# Mutating a minibinder against a Mut7-C RNAse domain-containing protein

The target was a bacterial Mut7-C RNAse domain-containing protein.

Target sequence: MSEGGKKFIADVMLGRLARWLRLFGYDTVYSSAAQDNEILVEALISRRVLLTRDVELAKTAGAVAYLVRANDLWGQLREVVAHFGLETRVKLAICPVCNGKIVPVRKQEIEGKVPRYTYLTHERFWRCENCGKIYWRGSHISLAEKDIKKFLGGADENFSDSSLGQSDN

Starting binder sequence: NILEELYEEALEFAREVIKMIKEAGIKPTDKTFYNVAHTTVKITVKKYGAVLSDEEIQNLIKRVAARIKEENQ

The two are predicted to dock like this:
Amino acid sequence: MSEGGKKFIADVMLGRLARWLRLFGYDTVYSSAAQDNEILVEALISRRVLLTRDVELAKTAGAVAYLVRANDLWGQLREVVAHFGLETRVKLAICPVCNGKIVPVRKQEIEGKVPRYTYLTHERFWRCENCGKIYWRGSHISLAEKDIKKFLGGADENFSDSSLGQSDN
Amino acid sequence: NILEELYEEALEFAREVIKMIKEAGIKPTDKTFYNVAHTTVKITVKKYGAVLSDEEIQNLIKRVAARIKEENQ
């Protein structure tokens, strides 16, 4: 299995960062209920890099953790992307909501499960195997790609003519 | 008895985690032993579907933490 991607677990303060890392296709565990006394052990058990803003936790965890220093989302993304050498292309592989696997689905299977206009104007759909959320290339991804270009400086330029959306499933 | 079975399972799990921590180059502290015990007891209790009071859970955590601390002096 040729796995080039890093796997992460993010502490409670890094939920937005985790969501974006998932969007880039990186398996990133996050729980808003996670406690410091659990998260290091979970990182070790699952062989994940612990992303944290907690200085004391990072000191305790040593090489298992990466201390995220930036205060804002885009600074945090820039920092983590640079440090780990991550690709910043929006991928439909990992669910940004639940970290589940996203797979292509036949359009017929999702009829009635997305807005009618979306169904009539799009041919390609994806679904999360864990939470069932449906995705398509709509305005949300177009906005995401614009933000990537603006704030991360090197976003995929061939995205400029496409859009990606998601269902409220 | 169920409490002793849960203790032995959680302790075995905690020993494995302490080994992982040492292999990662982390020197365990008192907080480390408590955090490992807390996590491993909670996982073990949930795995077995056991219904325990908060006091029973805390006692298991304290027992596991004390034992792994003693073993890793």
């Amino acid at each position: 299995m040729s796995e080039g991607g890093k796997k992460f677990i993010a502490d409670v303060m890094l939920g937005r960062l985790a969501r974006w890392l998932r969007l880039f296709g990186y398996d990133t565990v996050y729980s808003s209920a996670a406690q410091d006394n659990e998260i290091l052990v979970e990182a070790l058990i699952s062989r994940r890099v612990l992303l944290t803003r907690d200085v004391e936790l990072a000191k305790t965890a040593g090489a298992v953790a990466y201390l995220v220093r930036a205060n804002d989302l885009w600074g945090q993304l820039r920092e983590v992307v640079a440090h780990f050498g991550l690709e910043t292309r929006v991928k439909l592989a990992i669910c940004p909501v639940c970290n589940g696997k996203i797979v292509p689905v036949r359009k017929q299977e999702i009829e009635g499960k997305v807005p009618r206009y979306t169904y009539l104007t799009h041919e390609r759909f994806w679904r999360c195997e864990n939470c069932g959320k449906i995705y398509w290339r709509g305005s949300h991804i177009s906005l995401a790609e614009k933000d990537i270009k603006k704030f991360l400086g090197g976003a995929d330029e061939n995205f400029s003519d496409s859009s990606l959306g998601q269902s409220d499933n | 008895n169920i409490l002793e079975e849960l203790y032995e399972e959680a302790l075995e799990f905690a020993r494995e985690v302490i080994k992982m921590i040492k292999e990662a180059g982390i020197k365990p502290t008192d907080k480390t032993f408590y955090n490992v015990a807390h996590t491993t007891v909670k996982i073990t209790v949930k795995k077995y579907g056991a219904v325990l009071s908060d006091e029973e859970i805390q006692n298991l955590i304290k027992r596991v933490a004390a034992r792994i601390k003693e073993e890793n002096q």

All structures and binding effects here were computed, not measured.

## T39N

With T39N present, the binder's predicted hold on the target loosened. Thr39, in the binder's second helix, had hydrogen-bonded to the backbone of target Asn37 and rested against target Val41. The variant could not be placed reliably, so its contacts were unknown. Asparagine is more polar than threonine and lacks its methyl group, which may have made it a poorer neighbor for valine. The starting design was retained.

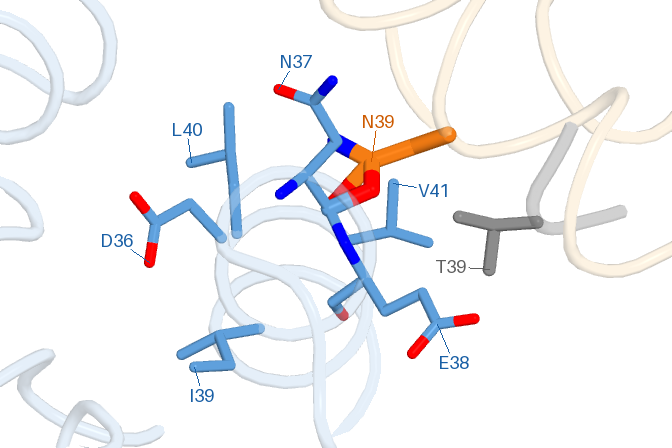
T39N, with the old side chain in gray, the new one in orange, and target residues including Asn37 and Val41 in blue. Dashes in these pictures mark polar contacts in a single prediction; a bond that most other predictions lack is treated as absent in the text.

## N35A

With the starting design as the baseline, N35A raised predicted affinity. Asn35, in the binder's second helix, had leaned on target Asn37, whereas alanine met both Asn37 and Glu38 of the target. A smaller residue making broader contact suggested that the helices could sit more snugly together. N35A was carried forward.

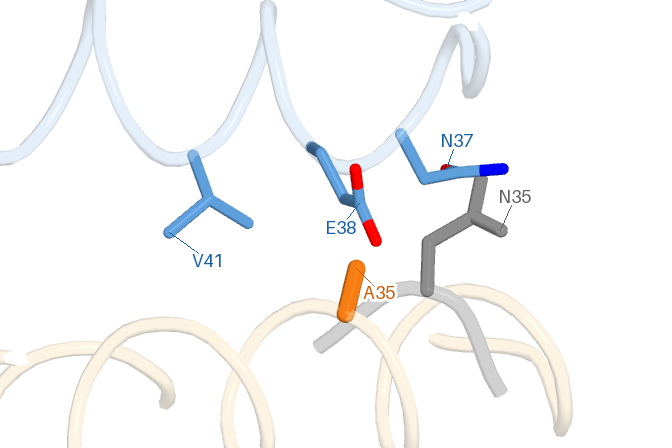
N35A beside target Asn37, Glu38 and Val41.

## V17W

The V17W variant had far lower computed affinity than the best design so far. Val17, in the binder's first helix, had made a hydrophobic contact with target Ile45. With tryptophan there, no dependable bound arrangement emerged. Its double ring is also largely hydrophobic, but probably needed more room than the site offered. Valine stayed.

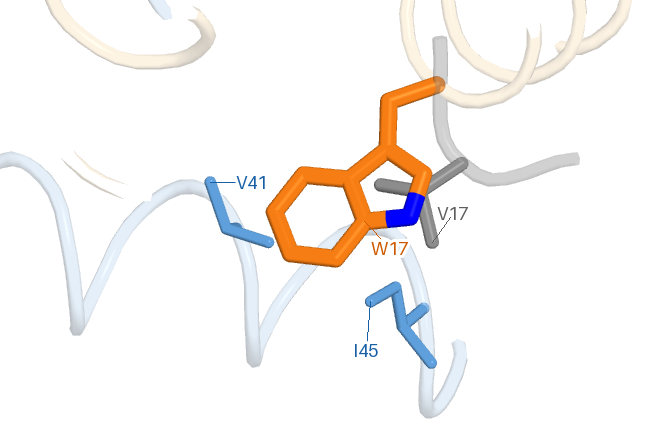
V17W with target Val41 and Ile45.

## T39S

According to the prediction, the T39S variant bound worse than the best design so far. Binder Thr39 had sat against target Val41, which serine only grazed, plausibly because it lacks threonine's methyl group. Elsewhere, binder Met20 gained contact with target Leu44, while binder Ile26 lost contact with target Leu40. The mutation was dropped.

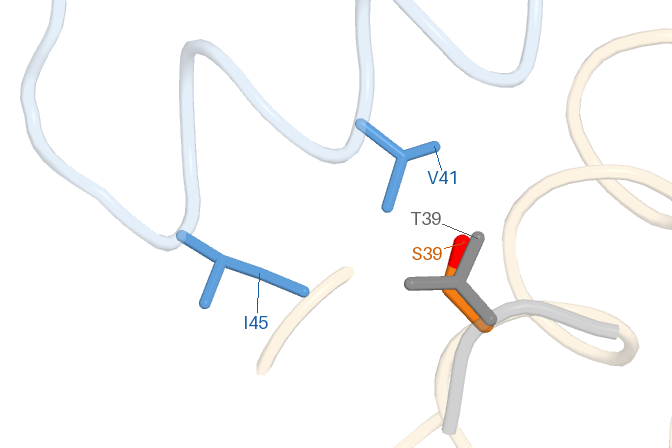
T39S with target Val41 and Ile45.

## K31N and A35R

Under K31N and A35R together, modelled affinity fell sharply. In the binder's second helix, Lys31 had only brushed target Asn37, while Ala35 had fitted against target Asn37 and Glu38. The variant had no trustworthy placement. Arginine might seem a natural partner for glutamate, but it may have crowded a spot that suited alanine. Neither mutation was tested alone, and neither was kept.

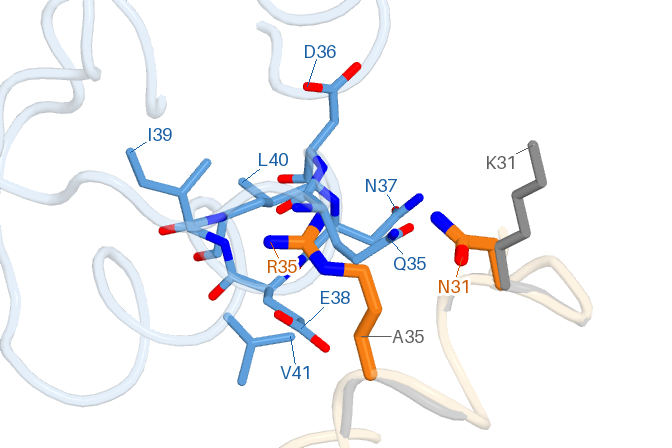
K31N and A35R laid onto the earlier design's pose, with target residues Gln35 through Val41.

## A24L

A24L appeared to leave predicted affinity far below that of the best design so far. Ala24, in the binder's first helix, had lightly touched target Leu44 and Val64. Leucine looked chemically suited to those hydrophobic neighbors, yet the variant could not be positioned with confidence. The contacts did not explain the loss, and alanine remained.

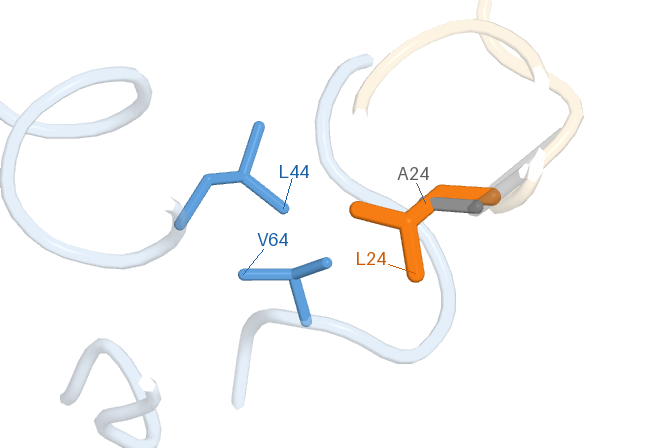
A24L laid onto the earlier design's pose, with target Leu44 and Val64.

## T32L

Once T32L was present, the binder's computed grip tightened. Thr32, in its second helix, had scarcely reached target Asn37, but the longer leucine settled against it. Binder His38 also gained a hydrogen bond to target Glu38. Even a polar residue like asparagine offers a surface to lie against, so both the added reach and the new bond may have helped. T32L joined N35A in the best design so far.

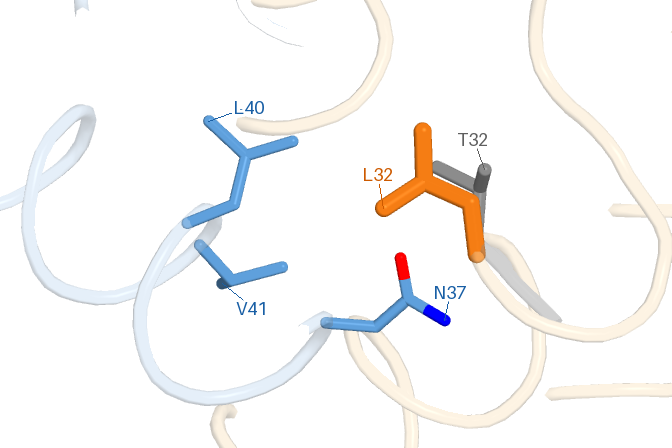
T32L beside target Asn37, Leu40 and Val41.

## I26H and L32N

Against the best design so far, I26H with L32N greatly lowered predicted affinity. Ile26, in the binder's loop, had nestled against target Leu40 and Ala61, and binder Leu32 against target Asn37. The variant yielded no reliable complex. Both mutations replaced hydrophobic side chains with more polar ones, a likely cost to the fit, although their separate effects were unknown. Both were discarded.

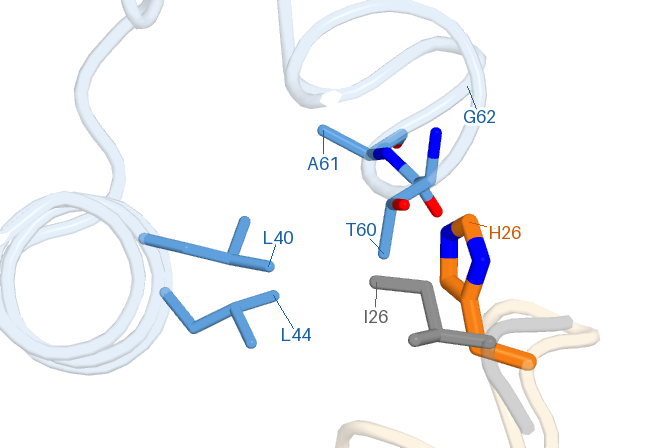
I26H laid onto the earlier design's pose, with target residues including Leu40, Leu44 and Ala61.

## Y48R

The Y48R variant roughly matched the best design so far in computed affinity. Neither tyrosine nor arginine made lasting contact with the target from this position in the binder's second helix. That was probably why exchanging an aromatic ring for a positive charge mattered so little. Tyrosine was retained.

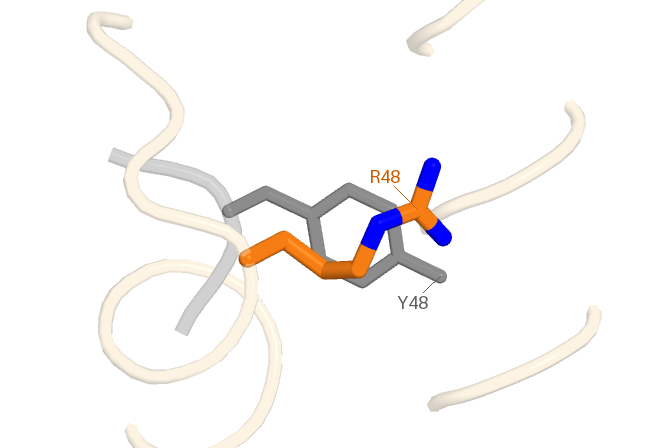
Y48R, with no target residue close enough to be drawn.

## I43L

In the prediction, the I43L variant bound about as well as the best design so far. Ile43, in the binder's second helix, had skimmed target Ile45, and leucine did the same. The two side chains share size and hydrophobic character, and moving the branch apparently changed little at so light a contact. I43L was not carried forward.

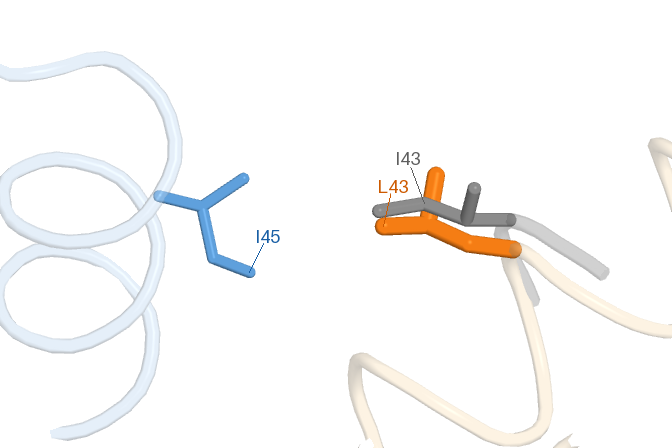
I43L beside target Ile45.

## M20Q and L32I

Under M20Q and L32I, predicted affinity went down. Met20, in the binder's first helix, had grazed target Leu44 and Ile45, while the more polar glutamine grazed only Leu44. At binder position 32, isoleucine traded leucine's firm contact with target Asn37 for faint ones with target Asn37 and Thr60. Isoleucine branches near the backbone, like the original threonine, which may have limited its reach. Either mutation could have caused the decline, and both were dropped.

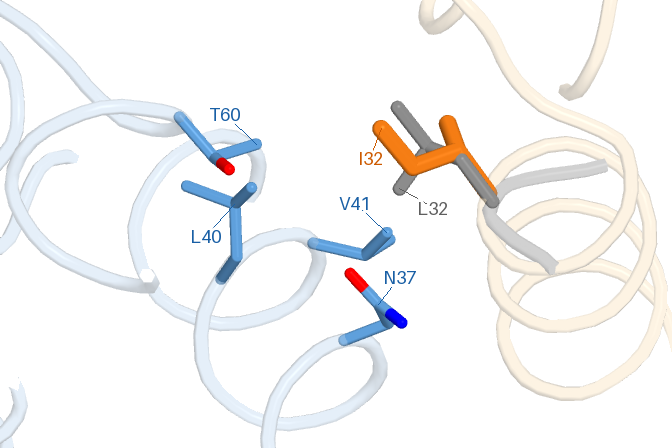
L32I with target Asn37, Leu40, Val41 and Thr60.

## A35K and T39S

It seemed that A35K with T39S left modelled affinity far lower than in the best design so far. Binder Ala35 had lain against target Asn37 and Glu38, and binder Thr39 against target Val41, but the variant's placement was too uncertain to read. T39S alone had caused a milder loss in an earlier design, hinting that the long lysine added to the damage. Neither mutation was adopted.

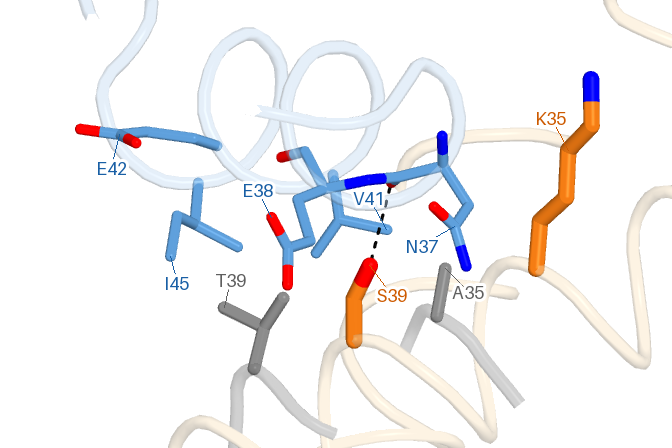
A35K and T39S with target residues including Asn37, Glu38 and Val41.

## F13W and V17F

With F13W and V17F in place, the binder's predicted hold loosened greatly. Phe13 and Val17, one turn apart in its first helix, had both pressed against target Ile45. In the variant, binder Phe17 kept that contact, but Trp13 had no consistent partner on the target. Two enlarged side chains may have been too much to fit around one isoleucine. The original pair stayed.

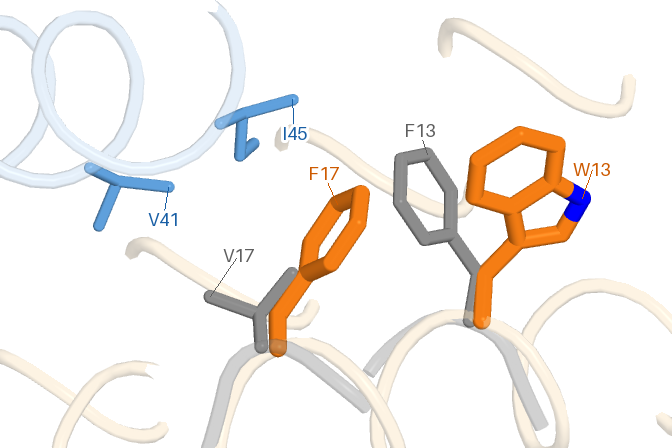
F13W and V17F with target Val41 and Ile45.

## V36T and T39V

Relative to the best design so far, V36T with T39V raised computed affinity. In the binder's second helix, Val36 had rested on target Val41, which Thr36 only brushed. Binder Val39, however, met target Glu38, Val41 and Glu42, where Thr39 had met just Val41.

Valine has nearly threonine's shape, with a methyl group in place of the hydroxyl. A preference for nonpolar surface at position 39 would also fit the losses with asparagine and serine, but no variant isolated T39V. Both mutations were carried forward.

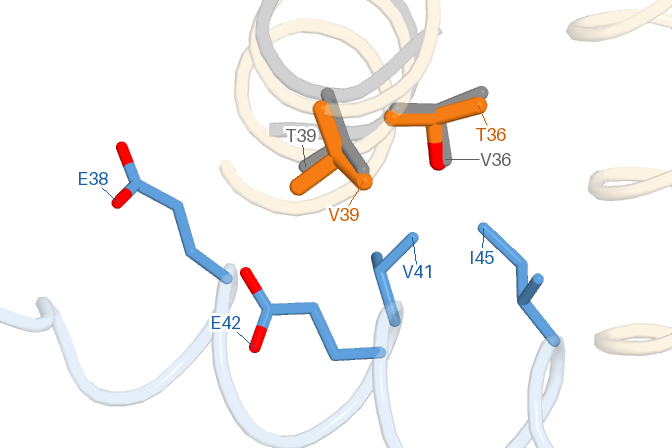
V36T and T39V with target Glu38, Val41, Glu42 and Ile45.

## F13I and I26V

The variant carrying F13I and I26V had lower predicted affinity than the best design so far. At binder position 13, isoleucine lost phenylalanine's contact with target Ile45. In the binder's loop, Ile26 had met target Leu40 and Ala61, whereas valine met Thr60 and Ala61. Binder Met20 and Ile43 gained contacts with target Leu44 and Ile45, respectively, but these apparently did not compensate for the shorter side chains. Both mutations were set aside.

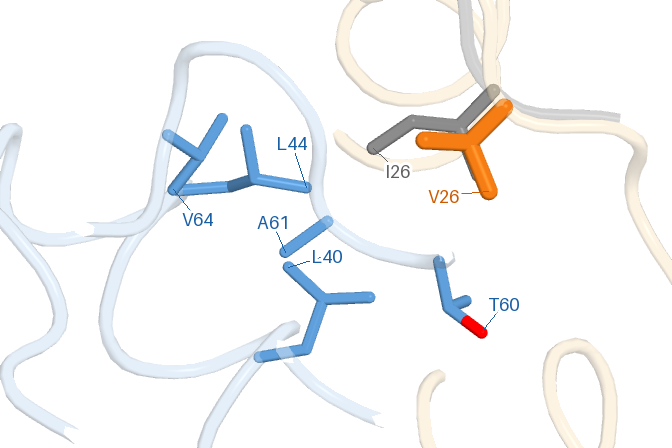
I26V with target residues including Leu40, Thr60 and Ala61.

## A24Y

According to the prediction, the A24Y variant bound much like the best design so far. Tyrosine lay against target Leu44 and Val64, which binder Ala24 had hardly reached, and binder Met20 gained contact with target Ile45. The added contacts brought no clear benefit. Tolerance of tyrosine also suggested that size alone could not account for the earlier loss with leucine. Alanine was kept.

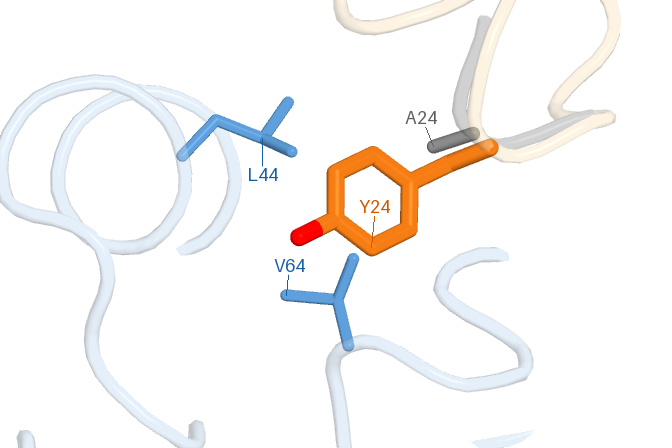
A24Y beside target Leu44 and Val64.

## The final design

The best design overall carried T32L, N35A, V36T and T39V, all in the second helix. It was predicted to bind far better than the starting design, with a confidently modelled interface.

Final binder sequence: NILEELYEEALEFAREVIKMIKEAGIKPTDKLFYATAHVTVKITVKKYGAVLSDEEIQNLIKRVAARIKEENQ

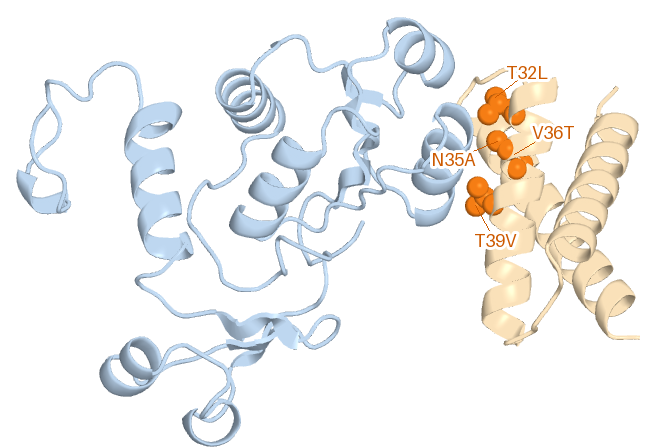
The whole final complex, with the target in pale blue, the binder in pale orange, and side chains that differ from the start as orange spheres.

## What this target wants from a binder

The predictions favored a close, mostly nonpolar fit along the target helix running from Asn37 to Ile45. On the binder's second helix, that meant a leucine at 32 to reach target Asn37, a small alanine at 35 against target Asn37 and Glu38, and a compact valine at 39 against target Glu38, Val41 and Glu42. That valine was tested only alongside threonine at 36. Binder His38, never mutated, supplied a hydrogen bond to target Glu38.

The predictions also favored keeping the binder's existing hydrophobic contacts: aromatic Phe13 and compact Val17 on target Ile45, and loop residue Ile26 on target Leu40 and Ala61. Binder Ile21, also never varied, covered target Leu44.

They disfavored tryptophan at binder position 17, leucine at 24, and serine or asparagine at 39. Long, positively charged residues at 35 and replacements for Phe13, Ile26 or Leu32 also fared poorly, though only ever as part of paired mutations. I43L, Y48R and A24Y made little predicted difference, even where they added contact.